# Side-chain changes in a minibinder against bacterial ferritin

Target, bacterial ferritin: MLVSENIIEAINEQVGKEFEASLQYEAISAHFAAESLPHLSRHFAKQAEEEREHAHRFMRFVIDAGGRVKIPGIAAPQCSFESAREAVRLSLEREIAVTSLINRIVDLALKENDHITNNFLQWFLKEQLEEVSSMDQLLKIVERAGESNLLLVEQLLAEEKEKLLRAKIEDEEEEDEE

Starting binder: SDEEEELTEEEKEAIEEEIDELQDEADELWARAKSETDPEKKQELINEDIEIDIRAFFLKKLIT

Here is the predicted structure of the unmutated complex.
């Protein structure tokens, strides 16, 4: 094995935490769907998909390192929310907690002089910085809009997504220069 | 991501500058809204802030 059993065990535990995060985002997506907020619902469904992909990256690393994947027990997510603000705040808190867990694996890798694991984890540290920043901004938006103004947030999410999609199509059509 | 051609570093820097300008504008609008006493004008400032915040949010996703 290219890395220690302690590293393999820590990464297997992290696989469980990434799947747990995925299930939490599924529950939040379902909450927004039930509240007739489809764009927020879709945003969190996409977040759930990304956390599932993160779990798969950890699993691939275990396999490539010559270890065995052992998926731990996964806690049930919170499924009841009193507000959009509560759901987004939980999301931010969970991203910060996941970042802390990854930092502890980095500490273990550094203590063992495990440069392979440390290098692999750098991708996740960059991702977590972006995830925390993005969720913090979404929390700001929801807090500033207020619970009575979420339909405006929905309308603007839809409009800005459409504008970016249209701009991307035009750029592709204009790239034929030779 | 994988389905798009990579933005050049120059393009990413331009988008980052636009994000910074939008965030500054949004924060200024929010500050004005907090001090506004007319409920209708306060709501208009909040709505404009939200539009700009959401634009910055999507631009950030574009470069990450």
């Amino acid at each position: 094995m290219l890395v220690s059993e302690n590293i393999i065990e820590a990464i297997n535990e992290q696989v469980g935490k990434e799947f747990e995060a995925s299930l939490q985002y599924e529950a939040i997506s379902a909450h927004f769907a039930a509240e007739s907020l489809p764009h927020l619902s879709r945003h969190f469904a996409k977040q759930a998909e990304e956390e599932r992909e993160h779990a798969h990256r950890f699993m691939r690393f275990v396999i490539d390192a010559g270890g065995r994947v052992k998926i731990p027990g996964i806690a049930a997510p919170q499924c009841s929310f009193e507000s959009a603000r509560e759901a987004v705040r939980l999301s931010l808190e969970r991203e910060i907690a996941v970042t802390s867990l990854i930092n502890r694996i980095v500490d273990l890798a550094l203590k063992e002089n495990d440069h392979i694991t440390n290098n692999f984890l750098q991708w996740f540290l960059k991702e977590q910085l972006e995830e925390v920043s993005s969720m913090d901004q979404l929390l700001k938006i929801v807090e500033r809009a207020g619970e009575s103004n979420l339909l405006l947030v929905e309308q603007l999410l839809a409009e800005e997504k459409e504008k970016l999609l249209r701009a991307k199509i035009e750029d592709e059509e204009e790239e034929d220069e030779e | 991501s994988d389905e798009e051609e990579e933005l050049t570093e120059e393009e990413k820097e331009a988008i980052e500058e636009e994000i910074d300008e939008l965030q500054d504008e949004a924060d200024e609008l929010w500050a004005r809204a907090k001090s506004e006493t007319d409920p209708e004008k306060k709501q208009e400032l909040i709505n404009e802030d939200i539009e700009i915040d959401i634009r910055a949010f999507f631009l950030k996703k574009l470069i990450t």

Every structure and outcome here came from computational prediction, and none was measured in an assay.

## The helical face around the target's R144 and L156

Design 1 changed the starting binder, the initial reference, by W30->M and I50->V, and with these changes it was predicted to bind far less strongly. On the binder's first helix, M30 still lay against the target's R144, as the tryptophan had. On the second helix, I50 had touched the target's I141, R144, A145 and L156, whereas the shorter valine reached only R144 and A145. Both changes reduced nonpolar surface, a plausible cause of the loss, but their shares could not be separated.

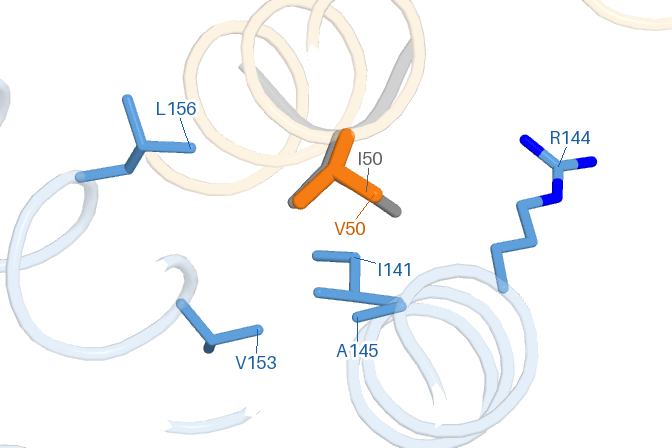
The binder's I50->V change, with the old side chain in gray, the new one in orange, and target residues I141, R144, A145, V153 and L156 in blue. In every panel, a dashed line is a polar contact in that particular model; the description keeps to bonds found in a majority of the models.

Design 2 was the W30->D and I50->M variant, and the predicted verdict was a severely impaired binder. It could not be placed on the target with confidence, so no new contacts could be read. A small charged group had replaced the ring lying on the target's R144, and a flexible chain had replaced the branched isoleucine beside the target's I141 and L156. Either might have been responsible.

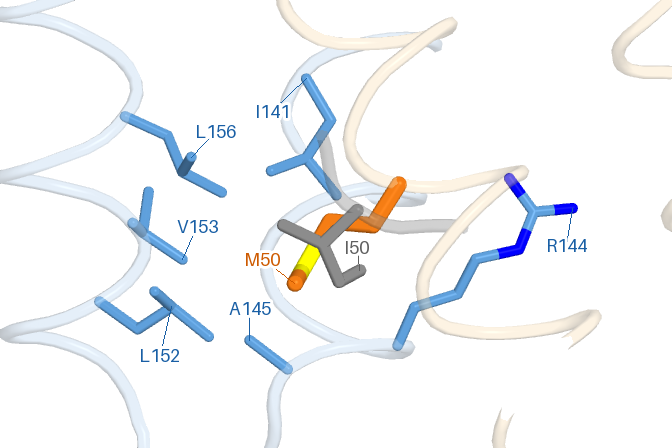
The binder's I50->M change among target residues I141, R144, A145, L152, V153 and L156.

Design 3, carrying E51->W and L59->I on the second helix, showed reduced predicted binding. The binder's W51 kept the glutamate's contact with the target's L156 and removed a negative charge near the target's E160, but found no additional partner. The binder's L59 had only grazed the target's L164, and I59 made no lasting contact. Relieving a charge repulsion would ordinarily help, so the contacts did not readily explain the decline.

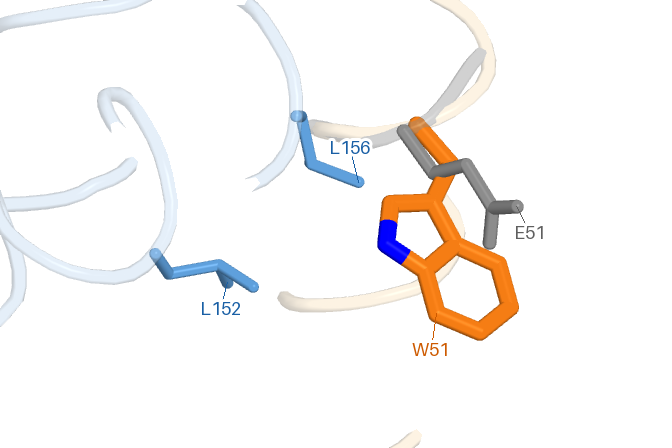
The binder's E51->W change beside target residues L152 and L156.

What design 4, with D27->G and R55->E, did to modelled binding was reduce it sharply. Glycine at binder position 27 gave up a salt bridge to the target's R144, and it also tends to destabilize helices. The binder's R55 had made only glancing contact with the target's E160, and E55 now set one negative charge beside another. Both changes looked electrostatically unfavorable, though neither was tested alone.

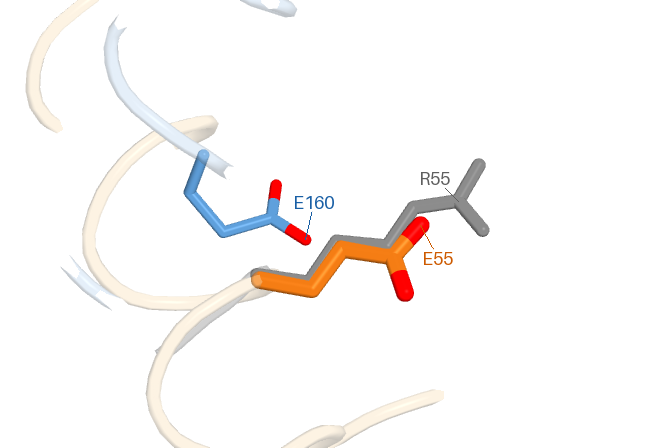
The binder's R55->E change next to the target's E160.

## The N-terminal loop and the middle of the interface

With E3->L and D49->G, design 5 was expected to bind about as strongly as the reference, which remained the starting binder. Position 3, in the binder's N-terminal loop, held no persistent contact as either glutamate or leucine. Glycine at binder position 49 removed a salt bridge from the second helix to the target's R144. That bridge therefore seemed dispensable, unless the loop change had somehow offset its loss.

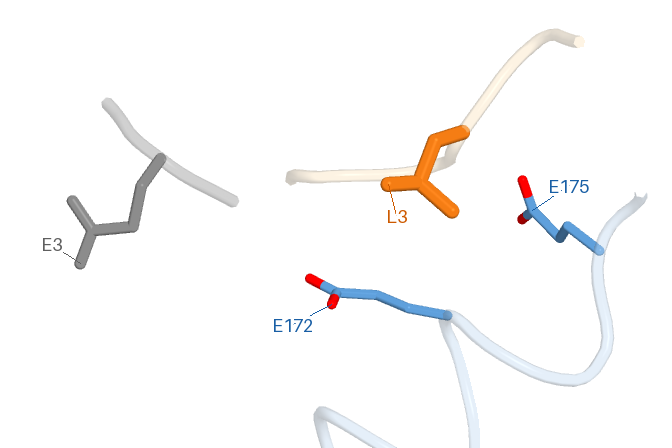
The binder's E3->L change near target residues E172 and E175, with the old binder laid onto the new pose.

Design 6 made the single change W30->F, and the computed verdict was an impaired binder. Phenylalanine still rested on the target's R144. Aromatic rings pair well with the flat, positively charged end of arginine, and tryptophan offers a broader, more electron-rich face than phenylalanine. The result suggested that the size and quality of this contact mattered, beyond its mere presence.

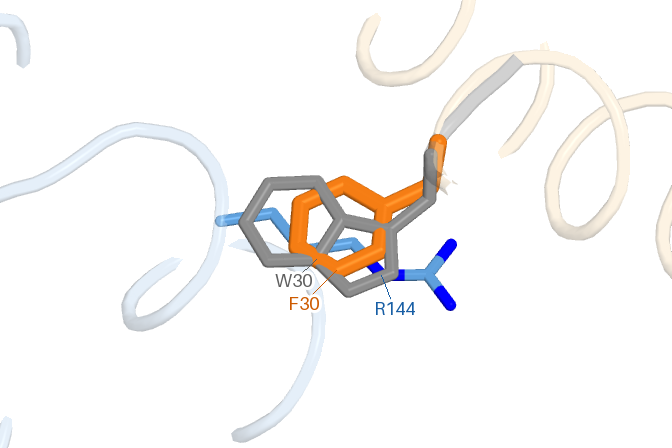
The binder's W30->F change against the target's R144.

Design 7, the I54->E variant, showed greatly reduced predicted binding. In the reference, I54 projected from the binder's second helix into a largely nonpolar patch formed by the target's I141, V153, L156 and L157, with E160 alongside. The variant had no reliable bound arrangement. Burying a carboxylate among such side chains is costly, which probably accounted for the loss.

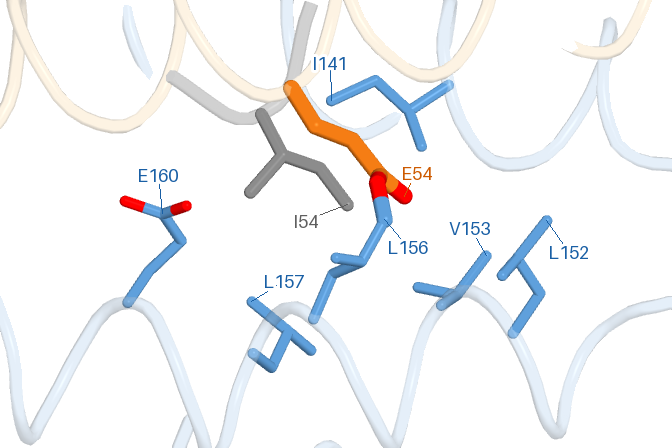
The binder's I54->E change among target residues I141, L152, V153, L156, L157 and E160.

The effect of E5->H and W30->Q in design 8 was to lower computed binding steeply. The loop change removed a negative charge near the target's E175, while the helix change put a polar amide in place of the ring on the target's R144. The complex was too uncertain for its contacts to be trusted. Design 6 made the missing tryptophan the likelier cause, although a contribution from the histidine could not be excluded.

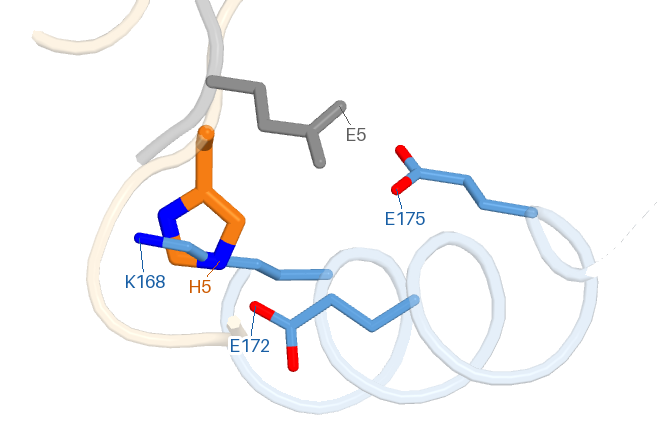
The binder's E5->H change near target residues K168, E172 and E175, with the variant laid onto the earlier design's pose.

Changed by I54->H, design 9 was predicted to bind much less strongly. As with glutamate at this position, no dependable placement on the target emerged. Histidine is mostly uncharged, so charge alone seemed an incomplete explanation for the two results. The patch around the target's I141, V153 and L157 more likely required a nonpolar side chain of suitable shape.

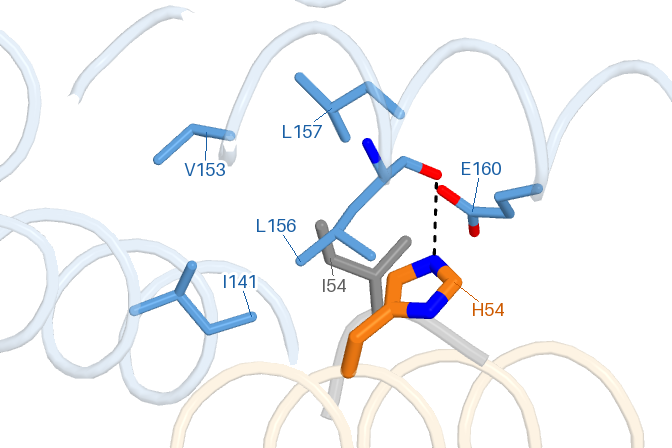
The binder's I54->H change among target residues I141, V153, L156, L157 and E160.

Design 10 carried W30->D alone, and the modelled verdict was a heavily impaired binder. The binder's D30 formed a salt bridge with the target's R144, but the tryptophan's packing was gone, and so was the bridge from the binder's D27 to the same arginine. One ion pair had apparently just displaced another, at the price of the aromatic surface. This change was thus enough for a large loss without the I50->M that accompanied it in design 2.

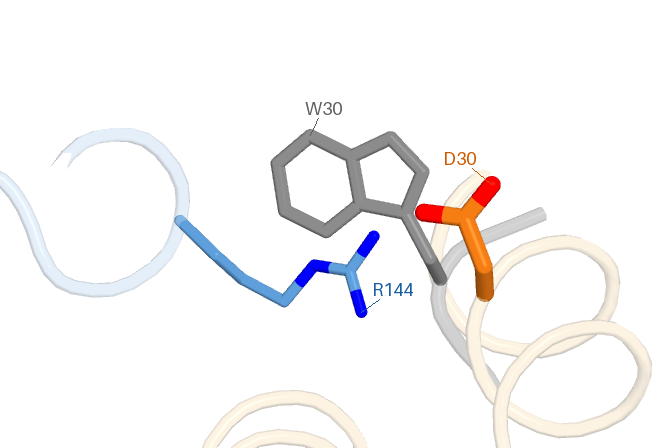
The binder's W30->D change beside the target's R144.

## Along the binder's second helix and back to the loop

Design 11, combining E51->S and F57->Y, showed weaker predicted binding. The binder's S51 still touched the target's L156 and no longer placed a like charge near its E160. The binder's Y57 kept the phenylalanine's contacts with the target's H43, S134, L138 and I141, and added a hydrogen bond to H43. These contacts gave no clear reason for the decline. The hydroxyl may have been costly to bury, or serine may have weakened the helix.

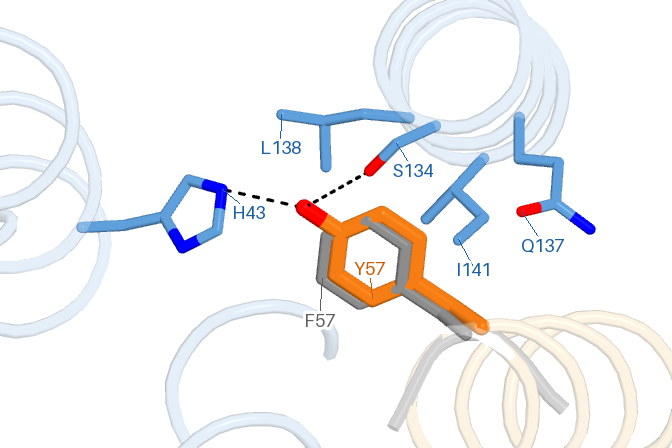
The binder's F57->Y change among target residues H43, S134, Q137, L138 and I141.

What D49->W did in design 12 was cut expected binding far below that of the reference. The aspartate had formed a salt bridge with the target's R144, and the variant could not be positioned convincingly. Since glycine had been tolerated here in design 5, the missing bridge was an unlikely explanation. More probably the bulky ring crowded the region around that arginine.

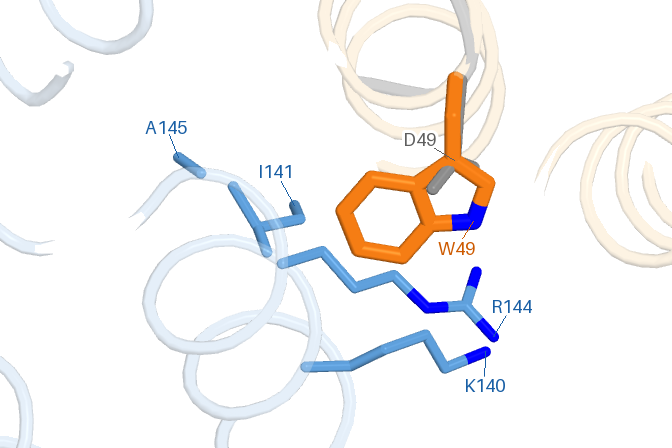
The binder's D49->W change near target residues K140, I141, R144 and A145, with the variant laid onto the earlier design's pose.

With E3->N, design 13 was predicted to bind about as strongly as before, and the change was not kept. Neither side chain at this loop position engaged the target consistently. Elsewhere, the hydrogen bond from the binder's K61 to the target's S134 disappeared without evident cost, suggesting that it contributed little.

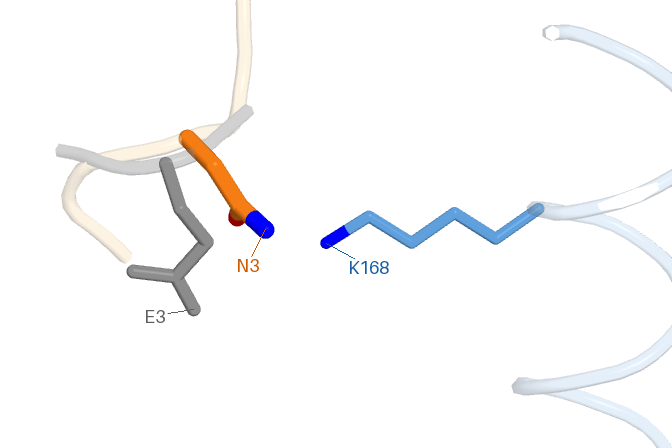
The binder's E3->N change near the target's K168.

Design 14 was the F58->L variant, and the predicted verdict was an improved binder. On the binder's second helix, F58 had lain against the target's L157, E160, K161 and L164, whereas L58 touched only E160 and K161. The hydrogen bond between the binder's K61 and the target's S134 was also lost. The contacts alone did not explain the gain, though leucine favors helices and its smaller bulk may have let the surfaces settle together. This design became the reference, and L58 was carried forward.

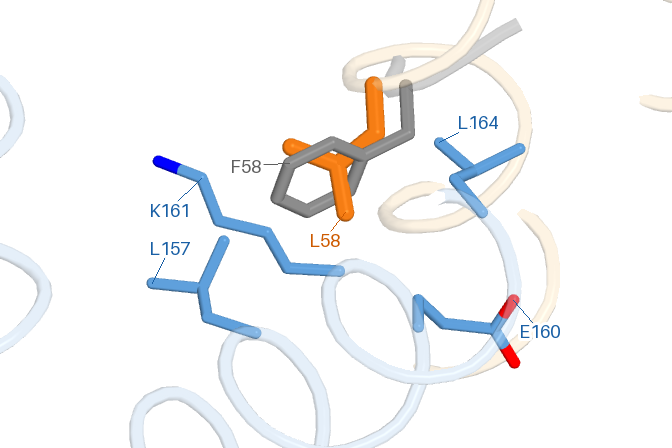
The binder's F58->L change beside target residues L157, E160, K161 and L164.

Design 15 added E3->L to the new reference and showed essentially unchanged computed binding. This time the binder's L3 leaned on the target's K168, where the glutamate had lacked a stable partner, while the binder's R55 lost its packing against the target's E160. Together with designs 5 and 13, this suggested that position 3 had little influence. The change was not retained.

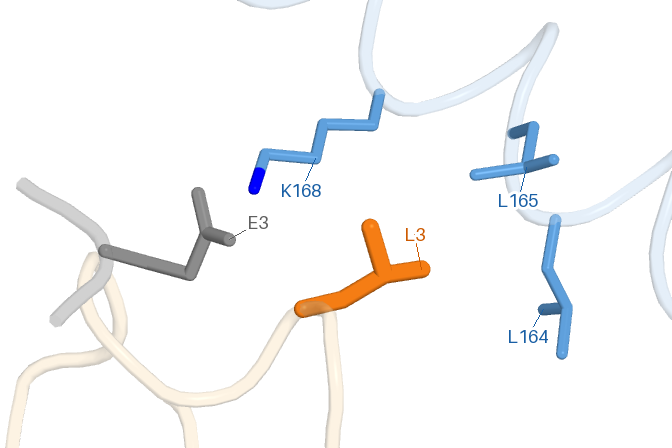
The binder's E3->L change near target residues L164, L165 and K168, with the old binder laid onto the new pose.

## The target helix from E130 to R144

The effect of W30->D in design 16, now alongside L58, was to reduce predicted binding. The binder's D30 again traded ring packing for a salt bridge to the target's R144, and the binder's D49 gained packing on that arginine. However, the binder's D27 lost its bridges to the target's K140 and R144, and its I50 lost contact with the target's L156. In both backgrounds, an opposite charge appeared to be a poor substitute for tryptophan.

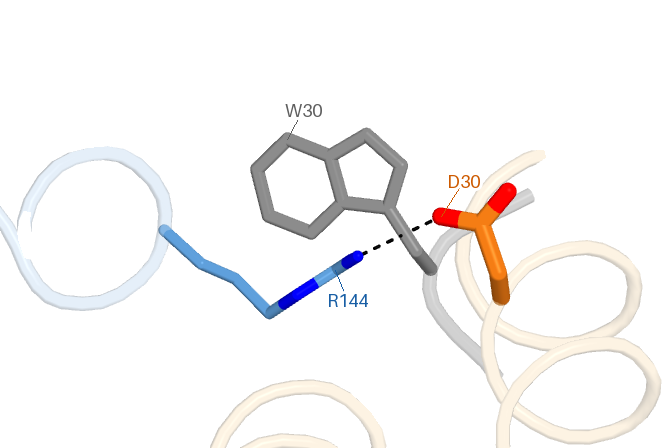
The binder's W30->D change next to the target's R144.

Changed by K60->M and K61->F, near the end of the second helix, design 17 was predicted to bind more strongly. The binder's K60 had touched the target's S133, whereas M60 lay against S134 and Q137. The binder's K61 had been hydrogen-bonded to the target's Q47 in the reference, whereas F61 rested on the target's H43 and S134.

New polar contacts appeared as well. The binder's Q23 gained a hydrogen bond to the target's Q137, the binder's D53 gained a backbone hydrogen bond with the same residue, and the binder's E51 formed a salt bridge with the target's K163. Replacing the lysines with nonpolar side chains may have seated the helix more snugly, but neither change could be credited separately. Both were carried forward in the new reference.

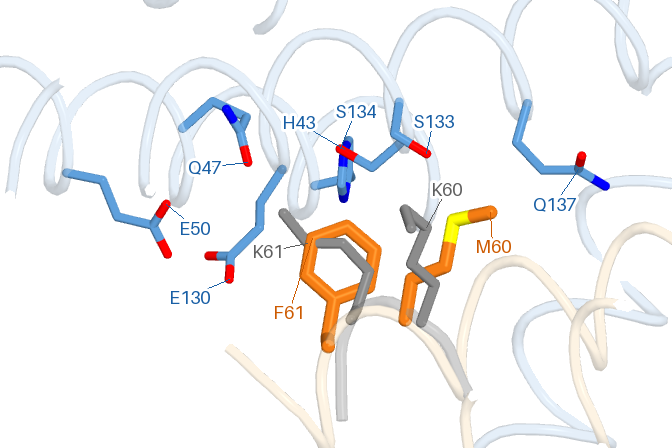
The binder's K60->M and K61->F changes near target residues H43, Q47, E130, S133, S134 and Q137.

Design 18 introduced D53->H and T64->Y, and the computed verdict was a greatly impaired binder. The binder's D53 had formed a salt bridge with the target's R144, hydrogen-bonded to Q137 and touched I141. H53 hydrogen-bonded to the target's Q137 and R144 and lay against K140, I141 and R144, but lacked the salt bridge and the backbone hydrogen bond. At the binder's C-terminus, Y64 touched the target's E130, as threonine had.

Elsewhere, the binder's Q23 and M60 gained packing on the target's Q137 and S133 respectively, while its D27 lost the bridge to the target's K140. Weaker charge pairing may have outweighed the added packing, although the tyrosine's part remained unknown.

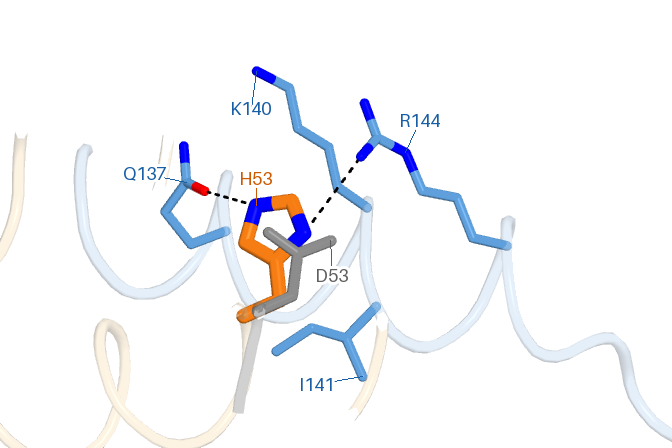
The binder's D53->H change among target residues Q137, K140, I141 and R144.

## The interface as a whole

The best binder was design 17, which carried F58->L, K60->M and K61->F. It was predicted to bind far more strongly than the starting binder, and its interface was modelled with confidence.

Final binder: SDEEEELTEEEKEAIEEEIDELQDEADELWARAKSETDPEKKQELINEDIEIDIRAFLLMFLIT

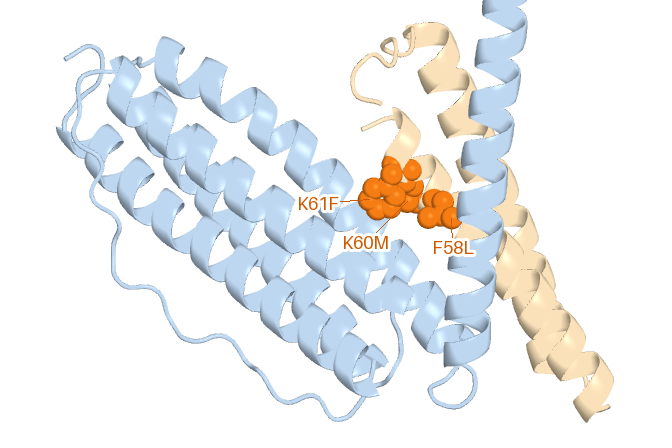
The whole final complex, with the target in pale blue, the binder in pale orange, and the side chains that differ from the start as orange spheres.

The predictions favored a nonpolar stripe along the binder's second helix. At its center, I54 met the target's I141, V153, L156 and L157, and neither polar replacement was tolerated. The binder's I50 and F57 flanked it, though these were only changed together with other positions. Further along, the predictions preferred leucine to phenylalanine at 58, and the pairing of methionine and phenylalanine to lysines at 60 and 61, facing the target's H43, S134 and Q137.

Around the target's R144, they favored a broad aromatic ring at binder position 30, where tryptophan fared best. Aspartates at binder positions 27 and 53 complemented the positive patch of the target's K140 and R144, and seemed worth keeping on the evidence of paired changes. Binder position 49 accepted aspartate or glycine, and position 3 made little difference.

The predictions argued against polar side chains at binder position 54, smaller or acidic ones at 30, and a bulky ring at 49. More tentatively, they disfavored an acid at 55, beside the target's E160. They also gave no reason to trade the aromatic packing on the target's R144 for another salt bridge.